A methionine on a loop of the target lay at the centre of this site, with aromatic side chains of the binder gathered around it. The target was a MarR family winged helix-turn-helix transcriptional regulator from Roseomonas, possibly a single domain of it, and the binder was a nanobody. All structures and binding effects here were computed, not measured, and may be mistaken.

Target sequence: MRDLNRAIQRHLQARLQPHGVAPGAWYFLRVLWEEDGITQRDLARRVGMMEPTAVIALRGIEAQGWIHRVRSETDKRKVHIFLTAAGRDLREVLVPEAHEVNALATRNLSEDEARMLRALLRRARANFPAGD

Starting nanobody: EVQLVESGGGLVQPGGSLRLSCAASGYSVSSDENGWYRQAPGKGREFVAAIGWDGMTYYADSVKGRFTISRDNSKNTVYLQMNSLRAEDTAVYYCAAYIRREKARRYWGQGTQVTVSS

Numbering runs sequentially along each chain, not by an antibody scheme. Every replacement was made in the binder and compared with the template, the best design so far, initially the starting nanobody.

## Trial 1: positions 98 and 105

The modelled complex suggested that Y98R+R105I greatly loosened binding. In the template's CDR3, Tyr98 lay against target Gly48, Met49 and Met50, while Arg105 formed a salt bridge with target Asp132, close to the like-charged Arg45. The variant could not be placed confidently, and neither replacement could be blamed separately.

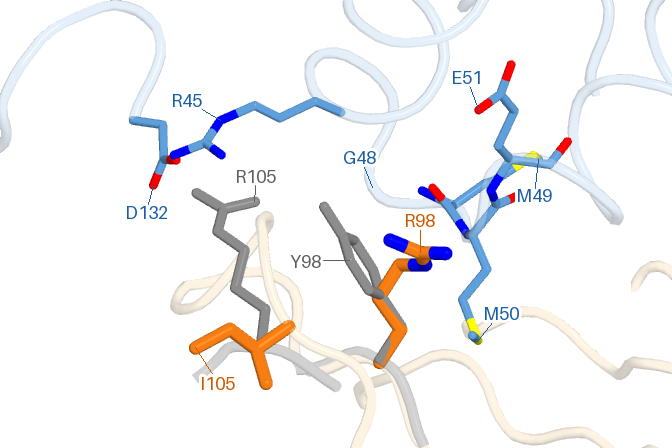
Y98R+R105I overlaid on the template pose near target Arg45, Met50 and Asp132, with old side chains gray, new ones orange and target residues blue. Here and below, any dashes link polar atoms that lie close in one sampled model; some don't hold up in repeat predictions, and the text doesn't count them.

## Trial 2: position 58

Y58L was classed as strongly affinity-reducing in the prediction, with no reliable pose. Tyr58 in CDR2 had covered target Met49 and the helical Thr53, Ile56 and Ala57. Leucine, though hydrophobic, may have been too short to span that patch.

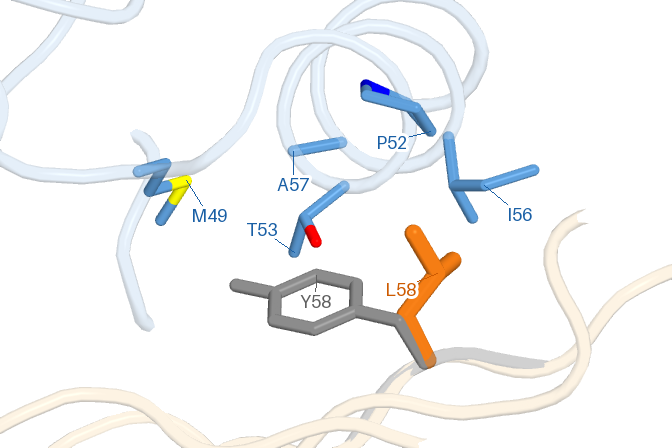
Y58L overlaid on the template pose beside target Met49, Thr53 and Ile56.

## Trial 3: positions 33 and 58

E33F+Y58E appeared to impair modelled binding severely, leaving the pose uncertain. Glu33 in CDR1 had hydrogen-bonded to target Thr53 and the Met50 backbone, which a phenylalanine side chain cannot do. Glutamate at 58 also brought charge to a largely nonpolar patch, so either change could have been costly.

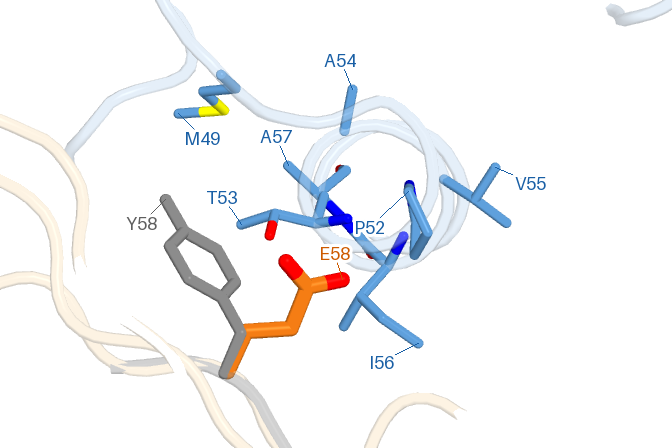
Y58E overlaid on the template pose near target Thr53, Ile56 and Ala57.

## Trial 4: positions 50 and 98

The binder with A50D+Y98F was predicted to fall far short of the template and had no dependable pose. Its Ala50 in CDR2 had rested against target Thr53, where aspartate may have been hard to bury. Phenylalanine kept the ring at 98 but not the hydroxyl, and the two effects were not separated.

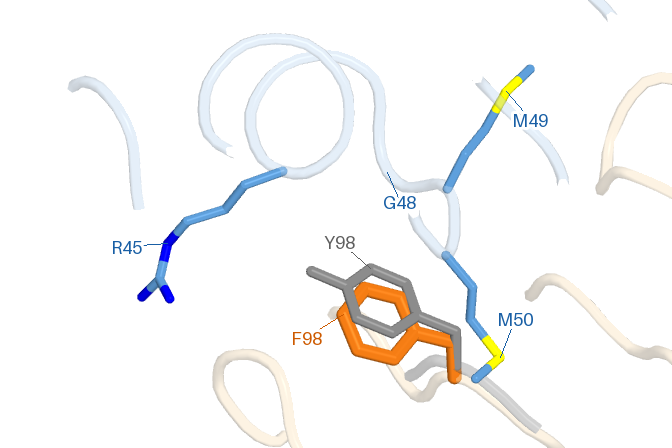
Y98F overlaid on the template pose beside target Gly48, Met49 and Met50.

## Trial 5: position 58

Modelling suggested that Y58F weakened binding sharply, with no trustworthy placement. Only the hydroxyl was removed. Tyr58 had shown no hydrogen bond to the target, so its contacts did not explain the loss.

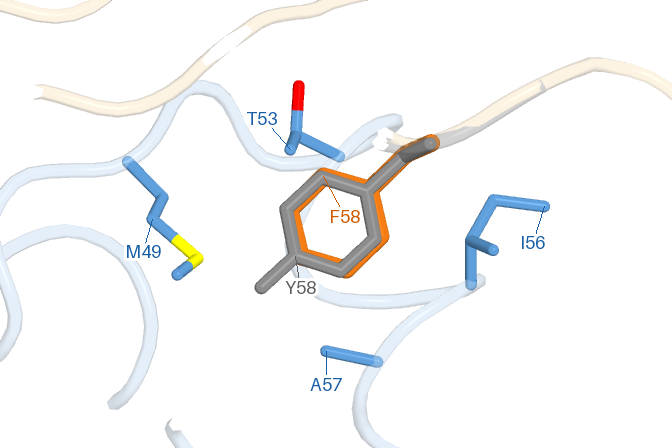
Y58F overlaid on the template pose against target Met49, Ile56 and Ala57.

## Trial 6: positions 56 and 105

For M56I+R105K, the computed verdict was affinity-reducing. Ile56 in CDR2 kept methionine's contact with target Pro23, but Lys105 held neither the Asp132 salt bridge nor any other lasting contact. Binder Trp53 lost target Tyr27 and its hydrogen bond to the Val47 backbone, and Glu33 lost target Met49. These losses apparently outweighed a new contact between binder Phe47 and target Thr53.

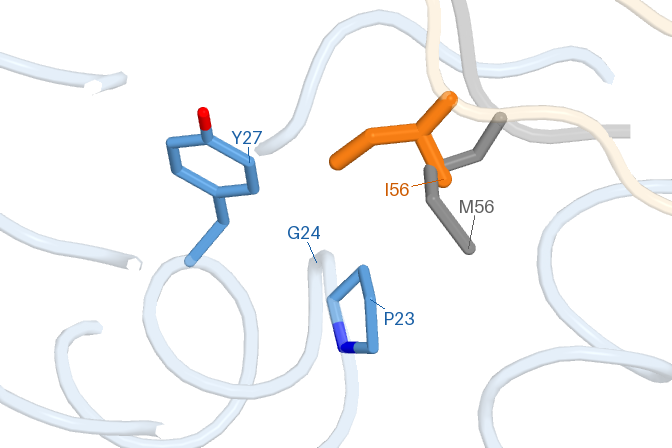
M56I beside target Pro23, Gly24 and Tyr27.

## Trial 7: positions 33 and 54

E33Y+D54N appeared to damage predicted binding badly, and no clear pose emerged. Tyrosine put a bulky ring where Glu33 had hydrogen-bonded to the target. Asp54 in CDR2 had only grazed target Gly24 and Tyr27, making position 33 the likelier, though unproven, cause.

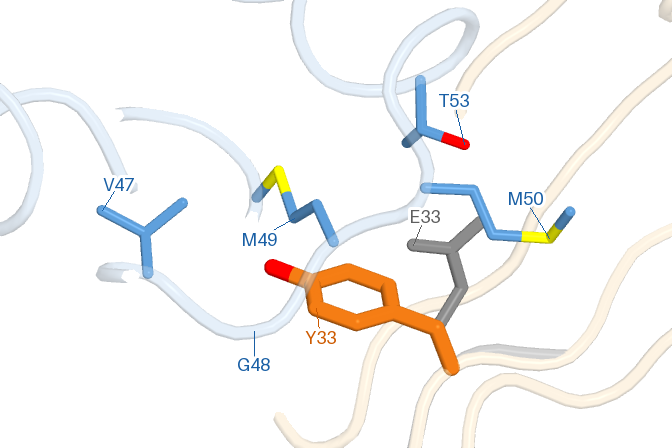
E33Y overlaid on the template pose near target Met49, Met50 and Thr53.

## Trial 8: positions 31 and 106

The binder with S31N+R106L was computed to underperform the template by a wide margin. Ser31 in CDR1 had hydrogen-bonded to target Arg2, and Arg106 in CDR3 had leaned on target Met50. Without a credible pose, the fate of either contact was unknown.

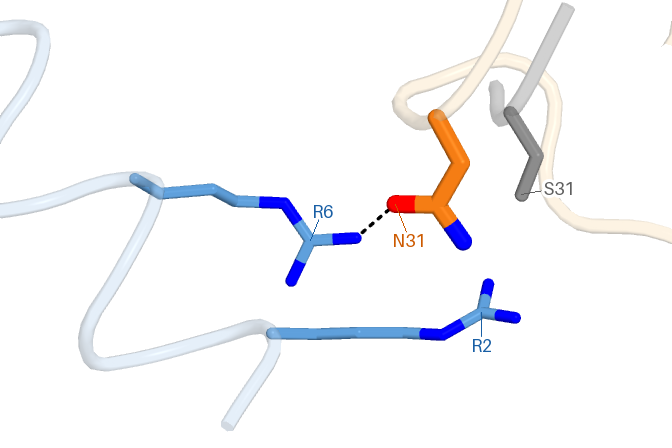
S31N near target Arg2 and Arg6.

## Trial 9: positions 58 and 106

The model indicated that Y58Q+R106Y greatly loosened binding and left the placement unresolved. Glutamine traded the ring over target Ile56 and Ala57 for a flexible polar chain, while tyrosine put a rigid ring at the position next to target Met50. The result matched the earlier losses at 58 without isolating either replacement.

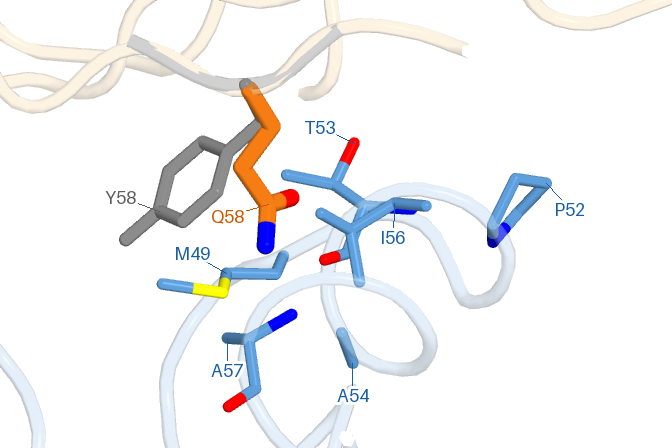
Y58Q overlaid on the template pose near target Thr53, Ile56 and Ala57.

## Trial 10: positions 31 and 106

The mutant S31G+R106L was predicted to be strongly affinity-reducing, with no settled pose. Glycine removed the hydroxyl available to target Arg2. Leu106 was shared with trial 8, but position 31 had changed both times, so the cause stayed open.

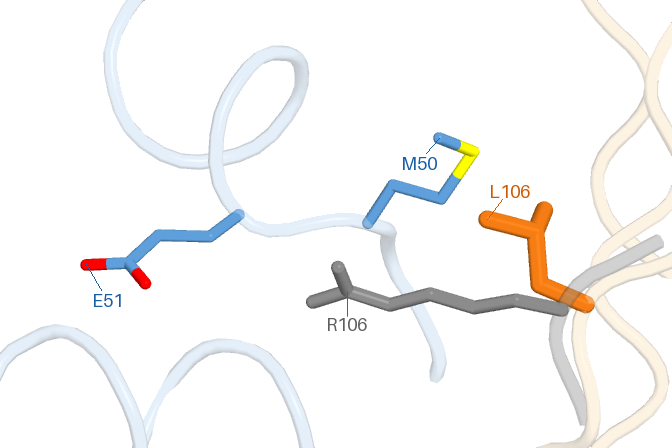
R106L beside target Met50 and Glu51.

## Trial 11: positions 50 and 58

A50N+Y58L appeared to impair computed binding heavily, again without a reliable pose. Both original side chains had touched target Thr53. Since Y58L alone had caused a large loss, this said little about asparagine at 50.

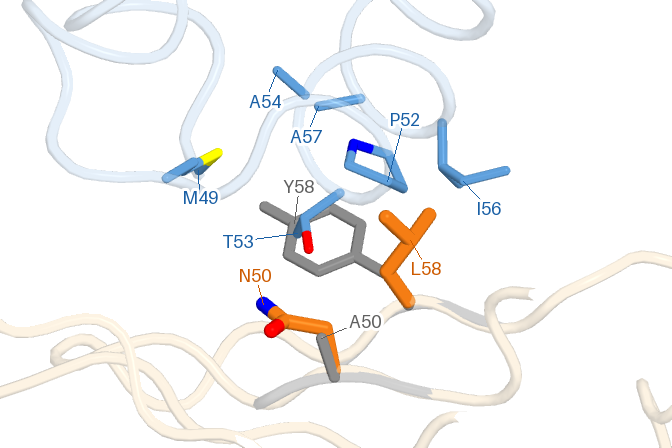
A50N+Y58L overlaid on the template pose around target Thr53 and Ile56.

## Trial 12: position 106

The binder with R106M was expected to bind far less well than the template and could not be placed with confidence. Methionine offered a long, flexible chain like the one Arg106 had laid against target Met50, but without the charge. No salt bridge to the target had been seen there, so the contacts left this unexplained.

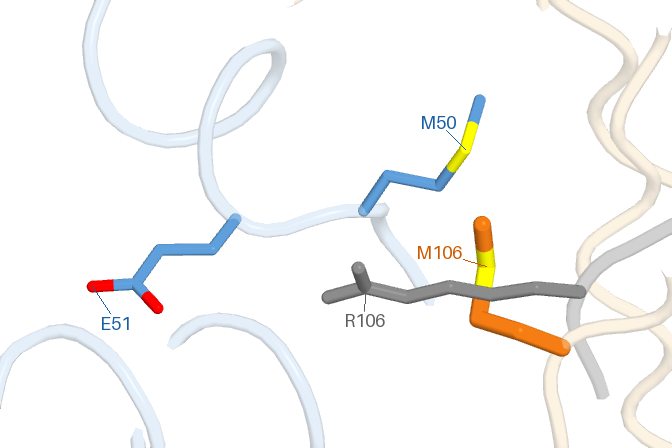
R106M beside target Met50 and Glu51.

## Trial 13: position 96

The modelled complex suggested that A96I left binding about unchanged. At the base of CDR3, isoleucine packed against target Met50, which alanine had only brushed. However, binder Trp108 lost Met50 and Tyr37 lost target Pro52, so the extra bulk seemed merely to trade contacts. It was not kept.

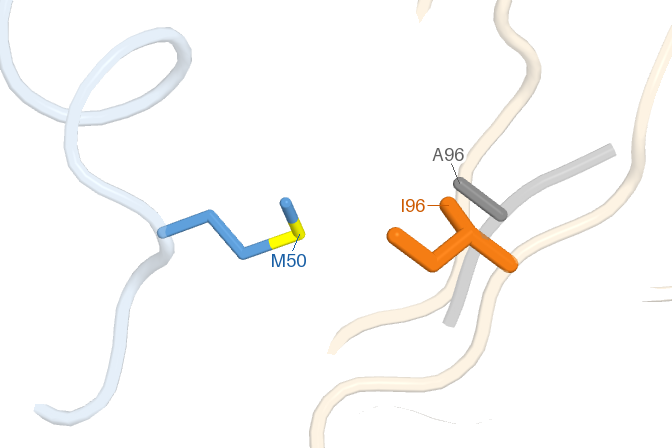
A96I next to target Met50.

## Trial 14: position 58

Y58T received a strongly affinity-reducing prediction, with no convincing pose. Threonine kept a hydroxyl but probably lacked the reach to cover target Met49, Ile56 and Ala57. With Y58F, this suggested that neither a hydroxyl nor a ring sufficed alone.

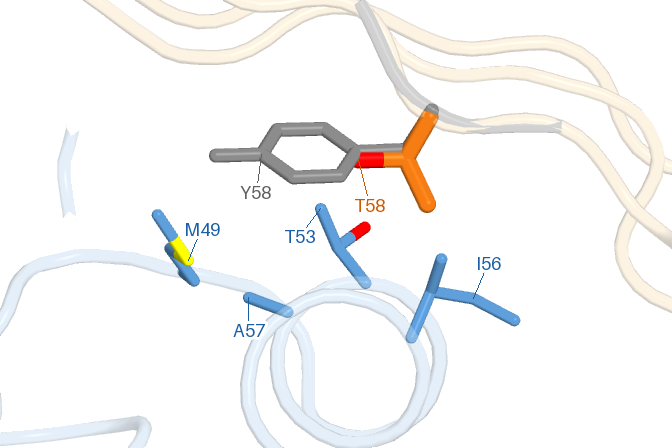
Y58T overlaid on the template pose near target Met49, Thr53 and Ile56.

## Trial 15: positions 52 and 106

G52W+R106T appeared to improve modelled binding. Gly52 in CDR2 had made no lasting contact, whereas Trp52 nestled against target Tyr27, Val47 and Met49 and hydrogen-bonded to the backbone of Val47 and Gly48. Thr106 kept the contact with target Met50, and binder Phe47 gained target Thr53. Binder Trp53 gave up its hydrogen bond to Val47, and Ser31 its bond to Arg2.

Filling unused space with a large ring was a plausible reason for the gain, but neither replacement was tested alone. Both entered the template.

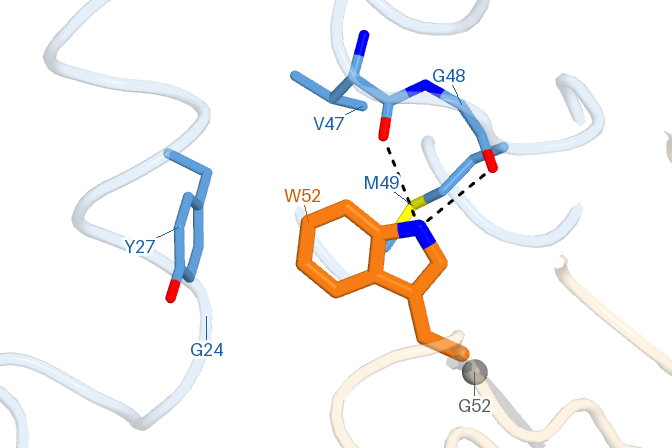
G52W among target Tyr27, Val47, Gly48 and Met49.

## Trial 16: position 54

The binder with D54N was predicted to outbind the new template. Asn54, like aspartate, only skimmed target Tyr27, but binder Trp52 gained contact with target Gly24. Removing the charge may have let CDR2 settle closer. The replacement was carried forward, and its benefit here added to the suspicion on E33Y in trial 7, although the template had since changed.

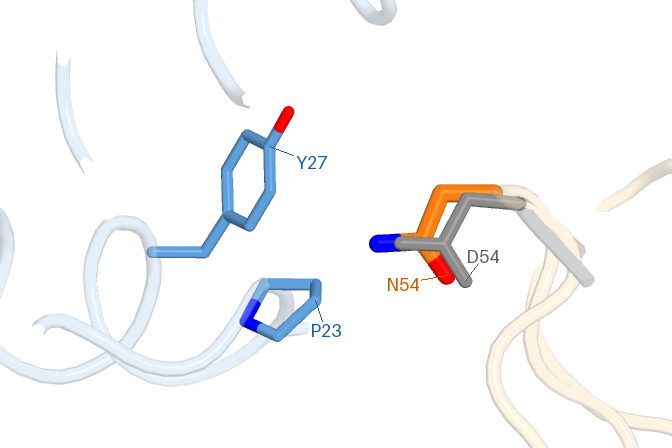
D54N near target Pro23 and Tyr27.

## Trial 17: position 53

The model suggested that W53Q loosened binding. Trp53 had rested against target Gln9 and Tyr27, while glutamine made no persistent contact, and neighbouring Trp52 lost target Gly24. The ring probably both covered the target's helical surface and supported its neighbour. The template was retained.

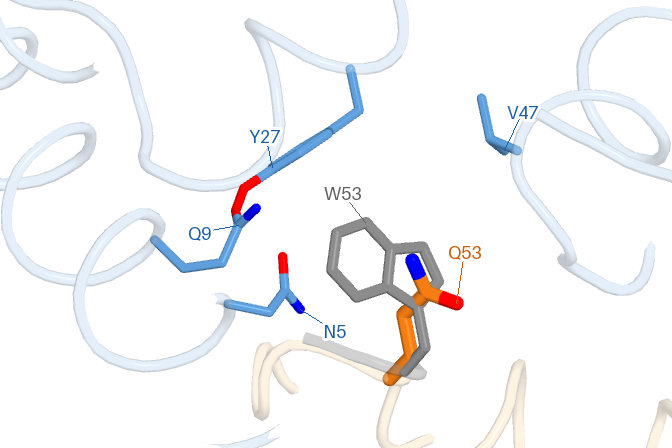
W53Q near target Gln9, Tyr27 and Val47.

## The final design

The best design carried G52W+D54N+R106T. Its predicted binding was far better than that of the starting nanobody, with moderate confidence in the interface.

Final nanobody: EVQLVESGGGLVQPGGSLRLSCAASGYSVSSDENGWYRQAPGKGREFVAAIWWNGMTYYADSVKGRFTISRDNSKNTVYLQMNSLRAEDTAVYYCAAYIRREKARTYWGQGTQVTVSS

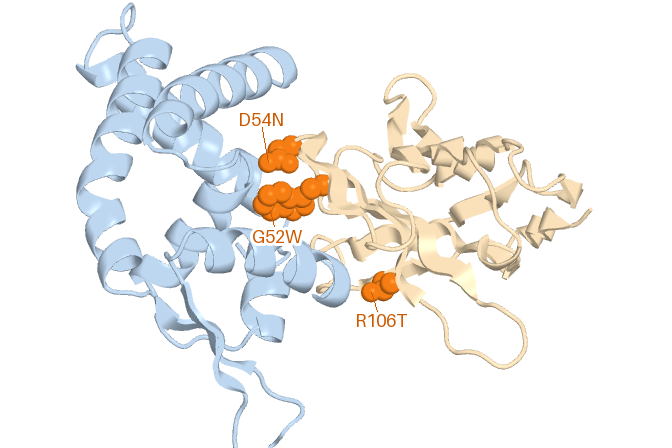
The whole final complex, with the target pale blue, the binder pale orange and the side chains that differ from the start as orange spheres.

## What the target wanted

The predictions favored enclosing the target's Gly48–Met50 loop. Binder Tyr37, Tyr98, Thr106 and Trp108 surrounded target Met50, while Glu33 hydrogen-bonded to its backbone and to Thr53. Binder Arg100 added hydrogen bonds to the backbone of target Arg46, Ala130 and Gly131, despite the nearby like charge of Arg125.

In CDR2, they favored large aromatics: tryptophans at 52 and 53 against target Tyr27, and specifically tyrosine at 58 across target Met49, Thr53, Ile56 and Ala57. Neutral asparagine was preferred to aspartate at 54.

The predictions argued against replacing Tyr58, putting glutamine at 53, or using methionine at 106, where threonine was supported only alongside Trp52. Aromatics at 33, polar replacements at 50, and changes at 98 or 105 were also disfavored, though only in pairs. Extra bulk at 96 brought no predicted gain.